The target is crossover junction endodeoxyribonuclease RuvC from Chlorobium phaeovibrioides.

Target sequence: MVVLGIDPGSLATGYGVVSGDGRESFRALSCGLIRLHPRKSHAVRVGEIYRELSELIGELKPDRVAIETAFVGKNVQSALKLGQVRGAIMALSFNSGVPIFEYAPREVKSAVTGRGGAAKEQVAFMVASMLSLSSVPKPFDVTDALGVALCDLLRCGGGQKERQTDMKGSGGGLCGWGDFVRASPDRVL

Starting minibinder sequence: PSEETKRLKKELREQLEKVREYAKRVKNDENLKLSEEERERIDGKMSWIDIVFRYLGMVNDEEMLKFLLEVMKEHKEDIERIEKAAKQ

Structure prediction before any mutation:
């Protein structure tokens, strides 16, 4: 099972690709930060985030995308820009045929540390420990992205369809309106 | 690794074993009528304990070890509340 975790942001977007065998061992396949110059337009930033994540999906072929739920801050402009970044990531997941799942920050913290109110330092430390990293990645955006991927692996990282009995769809076509509806999560937010 | 770190790891390991066995007994007690939600809460705590067991050897920060001890105690208390409520 390979999960692409994303911590979306308009100036910096964290990503982490984690492989896991059920809930027993985890490896970081890739992680990093997509950071854009402040002088680039928002549209260009969104496009570059889309392109870089698209390349990553093509290379590592994750089975799932996991994204953290957005917090609506006091700044409406920032909230709209973040929503556009999140929308681009959802469209990318759909176009790539990869299902996307969303987790609240408290869900991620609870899954990784056992406490939903954990500090970012505690989350980052557990992430580094669980992935056997030699050091804790400095920007929390990266450990947050790895954390959401680990959360997905721990909570819903089972089989592709969660063992819905009588599913005979192996080898069936995945194109069309049915695939669009399933990949279009109206359960967002 | 300090002597305090070694002591905290030993204590945490021992307490996690005890709490896991306690959680298993509560979950499997046929005289307790646990709701599906209560069973899932106990399962989640047992899974967290298993994760901490697996990675405890790599945790050498005293503050982090104290945090994990606190979380374990919170989970133990929650299991106790579940058991008491289920005894009617």
């Amino acid at each position: 099972m390979v999960v692409l975790g994303i911590d979306p942001g308009s100036l910096a977007t964290g990503y982490g690709v984690v492989s896991g065998d059920g809930r027993e061992s985890f490896r970081a396949l890739s992680c990093g930060l997509i950071r854009l110059h402040p002088r680039k337009s928002h549209a260009v930033r969104v496009g570059e985030i889309y392109r870089e994540l698209s390349e990553l999906i093509g290379e590592l072929k994750p089975d799932r995308v996991a994204i953290e739920t957005a917090f609506v801050g006091k700044n409406v402009q920032s909230a709209l820009k973040l929503g556009q970044v999140r929308g681009a990531i959802m469209a990318l997941s759909f176009n790539s045929g990869v299902p996307i799942f969303e987790y609240a920050p408290r869900e991620v913290k609870s899954a990784v540390t056992g406490r939903g109110g954990a500090a970012k330092e505690q989350v980052a430390f557990m992430v580094a420990s669980m992935l056997s990293l030699s050091s804790v990645p400095k920007p929390f955006d990266v450990t947050d992205a790895l954390g959401v991927a680990l959360c997905d692996l721990l909570r819903c990282g089972g089989g592709q369809k969660e063992r819905q009995t009588d599913m005979k769809g192996s080898g069936g076509g995945l194109c069309g309106w049915g695939d669009f509806v399933r990949a279009s999560p109206d359960r967002v937010l | 690794p300090s002597e305090e770190t070694k002591r905290l790891k030993k204590e945490l390991r021992e307490q996690l074993e005890k709490v896991r066995e306690y959680a298993k007994r509560v979950k499997n007690d046929e005289n307790l009528k646990l709701s599906e939600e209560e069973r899932e809460r106990i399962d989640g705590k047992m899974s967290w304990i298993d994760i901490v067991f697996r990675y405890l050897g790599m945790v050498n920060d005293e503050e982090m070890l104290k945090f994990l001890l606190e979380v374990m105690k919170e989970h133990k208390e929650d299991i106790e509340r579940i058991e008491k409520a289920a005894k009617q």

Every structure and every effect on binding described here is computed by a prediction model, not measured.

## Design 1

What does W48S/M64Y/E70Q do to the starting binder? Its W48 lies against target T113 and G114, hydrogen-bonding to the former's backbone. Binder M64 touches target Q122, F125 and M126, and binder E70 forms a salt bridge with target R115.

Prediction: The design ranks far worse, and the binder cannot be placed reliably. Lost ring packing, crowding and lost charge could each contribute.

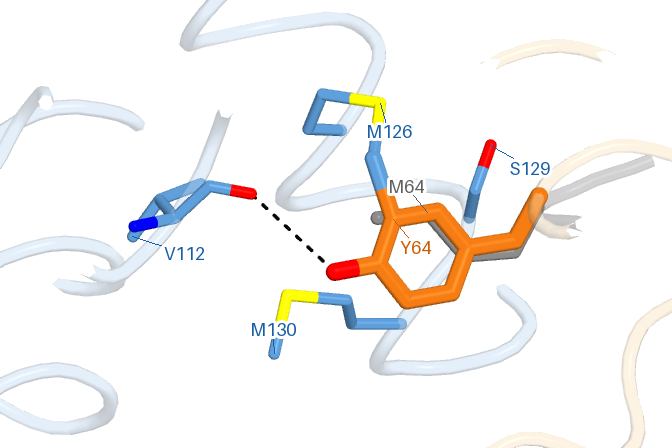
M64Y near target V112, M126, S129 and M130 (blue), with the old side chain gray, the new one orange and the old binder overlaid on the new pose. In every panel, a dashed line is a polar contact in that particular model; the discussion ignores those that don't recur across predictions.

## Design 2

How does M58I fare? Binder M58, in helix 2, rests against target S132.

Prediction: Predicted affinity decreases. No dependable binding geometry emerges, so contacts cannot explain why; branching next to the backbone may suit this helical position poorly.

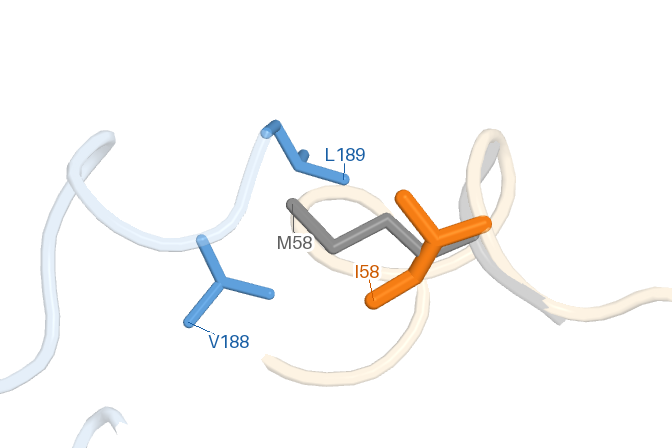
M58I with target V188 and L189, the old binder overlaid on the new pose.

## Design 3

What follows from W48S/Y55F/H75T? Binder W48 covers target T113 and G114, binder Y55 touches target M130, and binder H75 hydrogen-bonds to the backbone of target G114.

Prediction: The combination is expected to hurt, and its placement is uncertain. Shrinking both side chains beside target G114 may remove an anchor, though no substitution is tested alone.

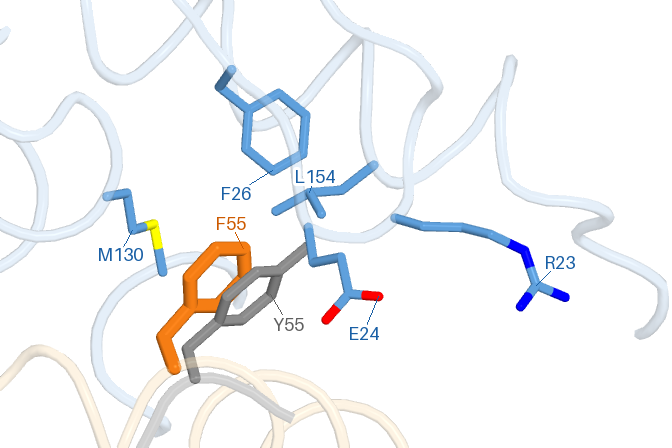
Y55F with target R23, E24, F26, M130 and L154, the old binder overlaid on the new pose.

## Design 4

What about M58L, again replacing the methionine beside target S132?

Prediction: It ranks about the same, so the start remains the current lead. The leucine only grazes target S129 and S132. Binder E36 gains a salt bridge with target K161, while binder M64 loses target Q122 and F125. Leucine may be better tolerated than isoleucine because it fits helices more readily.

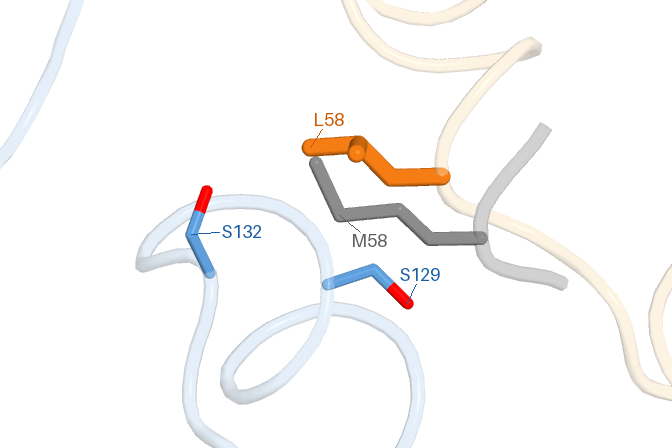
M58L beside target S129 and S132.

## Design 5

How does W48D/F67S/V71S compare? Binder W48 meets target T113 and G114. In binder helix 3, F67 touches target T113, R115 and Q122, while V71 touches target G114 and R115.

Prediction: It is far inferior by the score, with no trustworthy pose. Together, these small polar side chains probably strip away the nonpolar surface that covers the target's loop.

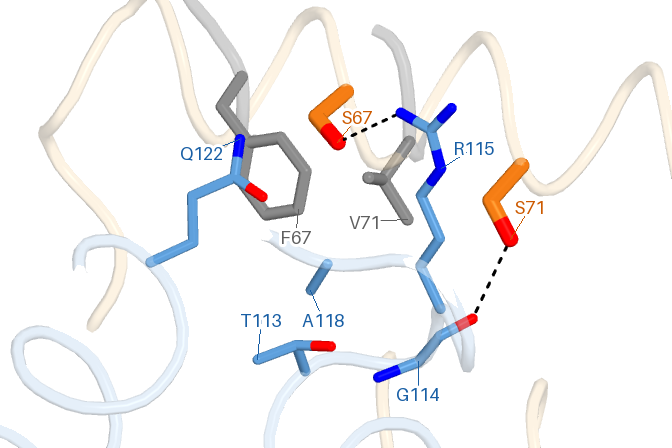
F67S/V71S with target T113, G114, R115, A118 and Q122.

## Design 6

What happens with W48F? The helix 2 tryptophan provides both packing and a backbone hydrogen bond at target T113.

Prediction: Predicted affinity increases, and this becomes the current lead. Phenylalanine still lies against target T113 and G114, without the hydrogen bond. A compact nonpolar ring seems to matter more here than that bond.

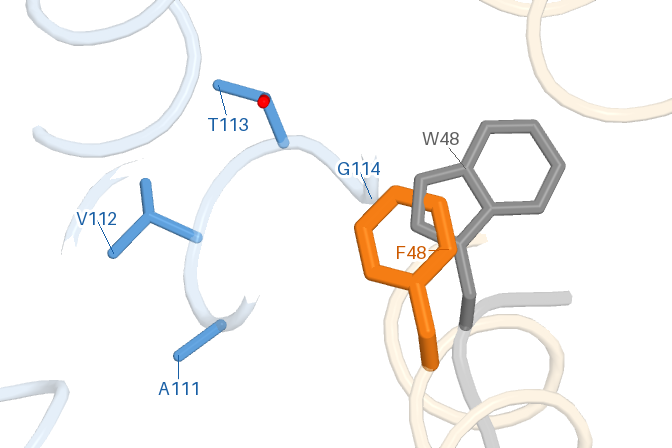
W48F beside target A111, V112, T113 and G114.

## Design 7

What is the effect of adding V59I? In the current lead, this binder loop valine just brushes target S129.

Prediction: The substitution is predicted to strengthen binding and is kept. Isoleucine reaches target F125, suggesting that its extra carbon closes a gap next to the aromatic ring.

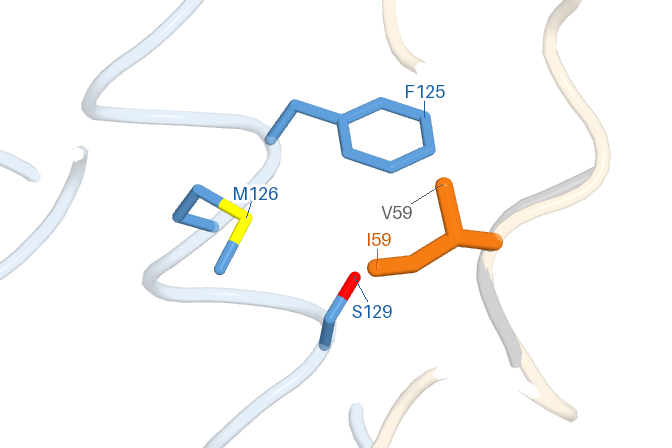
V59I near target F125, M126 and S129.

## Design 8

Where does R54N rank? Binder R54, in helix 2, leans on target E24 and hydrogen-bonds to its backbone.

Prediction: Predicted affinity is essentially unchanged, and the substitution is not kept. Asparagine still touches target E24 but loses the hydrogen bond, which therefore appears dispensable.

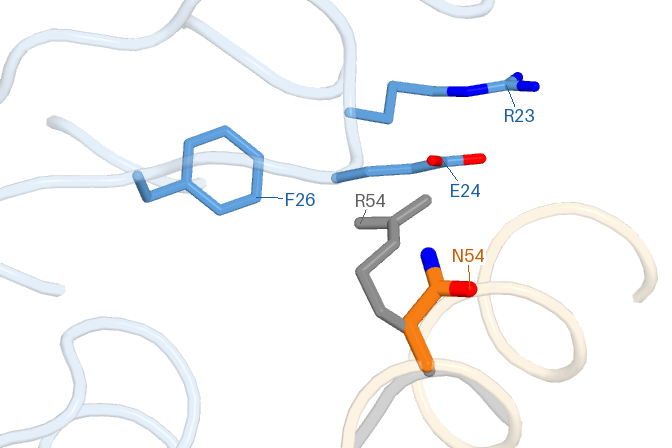
R54N near target R23, E24 and F26.

## Design 9

What does E40D/S47T/Y55L do in helix 2? Binder E40 and S47 have no steady partners. Binder Y55 contacts target S129 and M130, hydrogen-bonding to the latter's backbone.

Prediction: The design is superior by the score, and all three substitutions carry forward. Leucine keeps the packing without the hydrogen bond, threonine skims target R23 and L154, and aspartate stays unengaged. Binder F48 also gains target M126. The nonpolar surfaces may fit together better, but the credit cannot be divided.

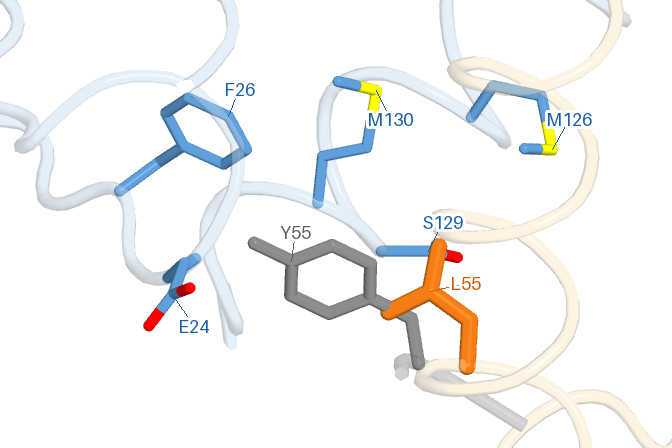
Y55L with target E24, F26, M126, S129 and M130.

## Design 10

How does T47I/M58K/H75F fare? Binder T47 lightly touches target R23 and L154, and binder M58 grazes target S129 and S132. Binder H75 contacts target G114 and L189, hydrogen-bonding to the glycine backbone.

Prediction: It ranks level with the current lead, which stays. Isoleucine meets target R23 and G158, and lysine hydrogen-bonds to target S132, while phenylalanine retains only packing against target G114. Gains and losses may cancel.

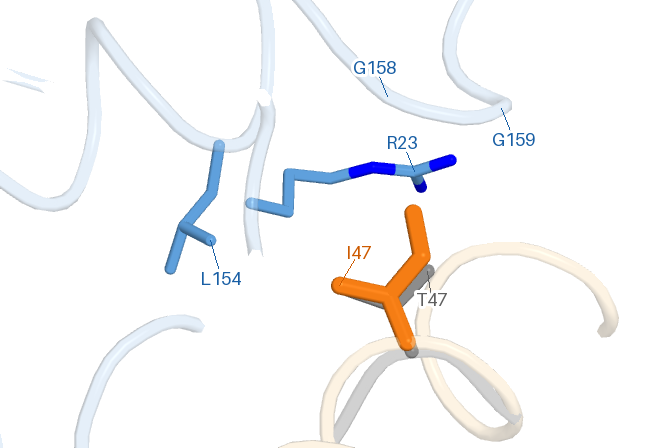
T47I near target R23, L154, G158 and G159.

## Design 11

What about H75W alone? This helix 3 histidine bonds to the backbone of target G114 and touches target L189.

Prediction: It is predicted to weaken binding. Tryptophan keeps the hydrogen bond but loses target L189, and binder I51 parts from target L154. The larger ring may disturb the fit, despite new salt bridges from binder E36 to target K161 and R187.

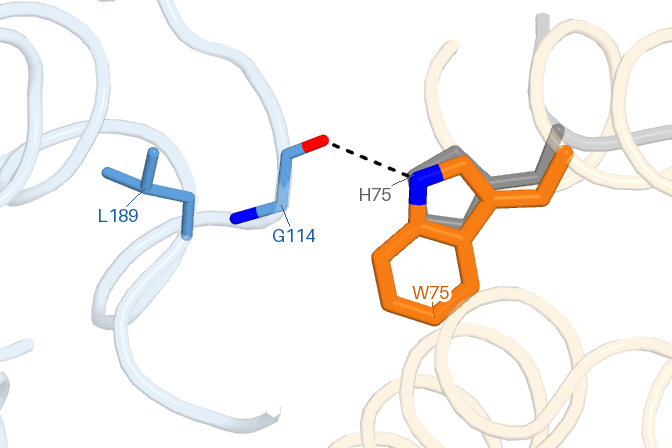
H75W beside target G114 and L189.

## Design 12

What comes of D78E? Binder D78, in helix 3, makes no lasting contact with the target.

Prediction: The ranking hardly moves, and the current lead stays. Glutamate keeps the charge and likewise finds no partner, which probably explains the tie.

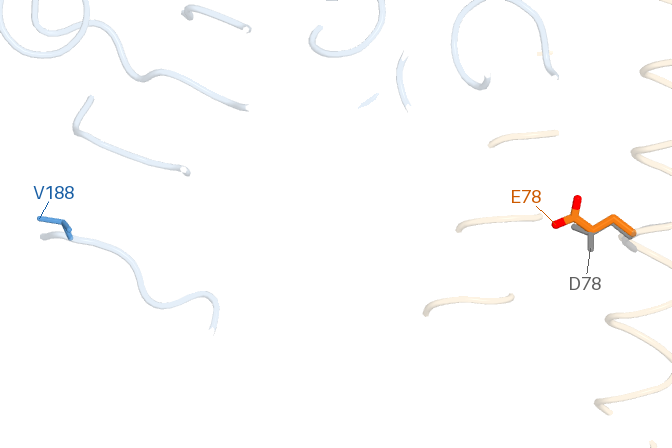
D78E with target V188.

## Design 13

How does F48L/I51W/I59F compare? Binder F48 touches target V112, T113, G114 and M126. Binder I51, in helix 2, meets target M130 and L154, and binder I59 meets target F125.

Prediction: It ranks slightly worse. The pose shifts, with leucine retaining only target T113 and phenylalanine staying on target F125. Tryptophan gives up target L154 but spreads across target R23 through F26, hydrogen-bonding to the arginine's backbone. Those gains may partly offset thinner packing at binder position 48.

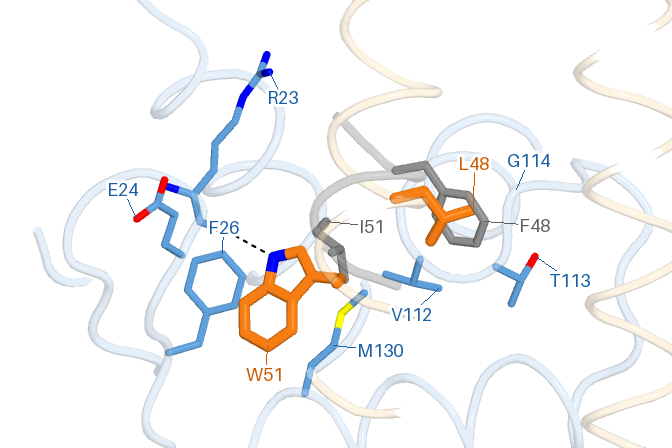
F48L/I51W with target R23, E24, F26, T113, G114 and M130.

## Design 14

What does R41Y/F48H/M58K do? Binder R41, in helix 2, grazes target V188. Binder F48 covers target V112 through G114 and M126, and binder M58 brushes target S129 and S132.

Prediction: It is expected neither to help nor to hurt, and is not kept. In a shifted pose, tyrosine contacts target W177, G178 and V181, histidine hydrogen-bonds to the backbone of target T113 and G114, and lysine bonds to target S132. Reduced packing at binder position 48 and the loss of binder H75's hydrogen bond may balance these gains.

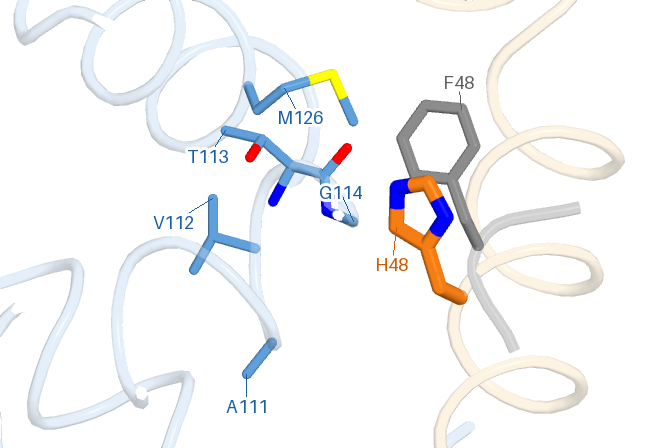
F48H near target V112, T113, G114 and M126.

## Design 15

What happens with Q15R/F48H/D78E? Binder Q15, in helix 1, and D78 lack steady contacts, while binder F48 sits against target V112 through G114 and M126.

Prediction: Predicted affinity decreases. Histidine again bonds to the backbone of target T113 and G114 but loses target V112 and M126, and binder H75 again loses its hydrogen bond. The other new side chains remain unengaged, making F48H the likeliest cause, though it is never tested alone.

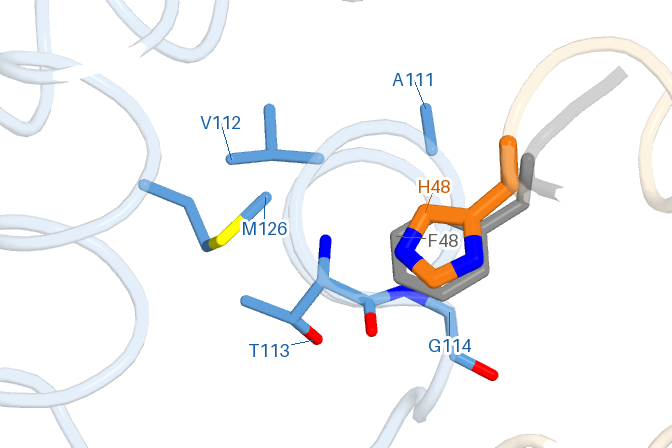
F48H with target A111, V112, T113, G114 and M126.

## What does this target want from a binder?

The overall best is design 9, which carries E40D/S47T/W48F/Y55L/V59I. It ranks far better than the start, and its interface is predicted with confidence.

Final sequence: PSEETKRLKKELREQLEKVREYAKRVKNDENLKLSEEERDRIDGKMTFIDIVFRLLGMINDEEMLKFLLEVMKEHKEDIERIEKAAKQ

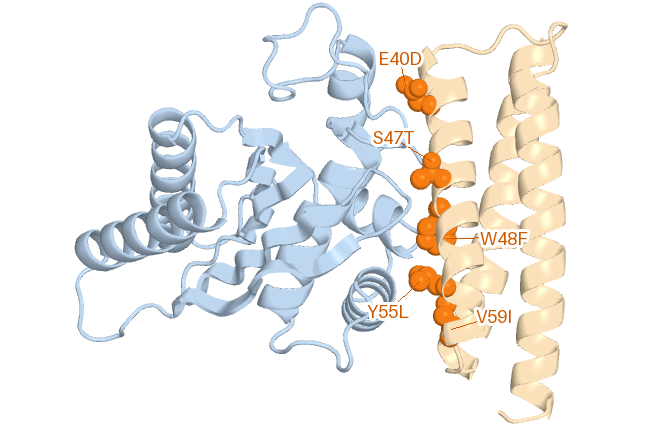
The final complex, with the target pale blue, the binder pale orange and side chains that differ from the start as orange spheres.

The predictions favor closely fitting nonpolar side chains. The clearest cases are phenylalanine at binder position 48, against target V112 through G114 and M126, and isoleucine at 59, against target F125. Binder I51 and L55 cover target M130, and binder M64, F67 and V71 extend the nonpolar face along helix 3, although their separate contributions are untested.

Among polar contacts, the predictions favor histidine over tryptophan at binder position 75, beside the backbone of target G114. The best design also retains acidic binder E70 and E74 opposite target R115, whereas binder positions 54 and 78 tolerate the substitutions tried.

The predictions argue against isoleucine at binder position 58 and against combinations that put small polar residues at 48, 67 and 71. Trading nonpolar packing at 48 for backbone hydrogen bonds brings no predicted gain in the designs tried.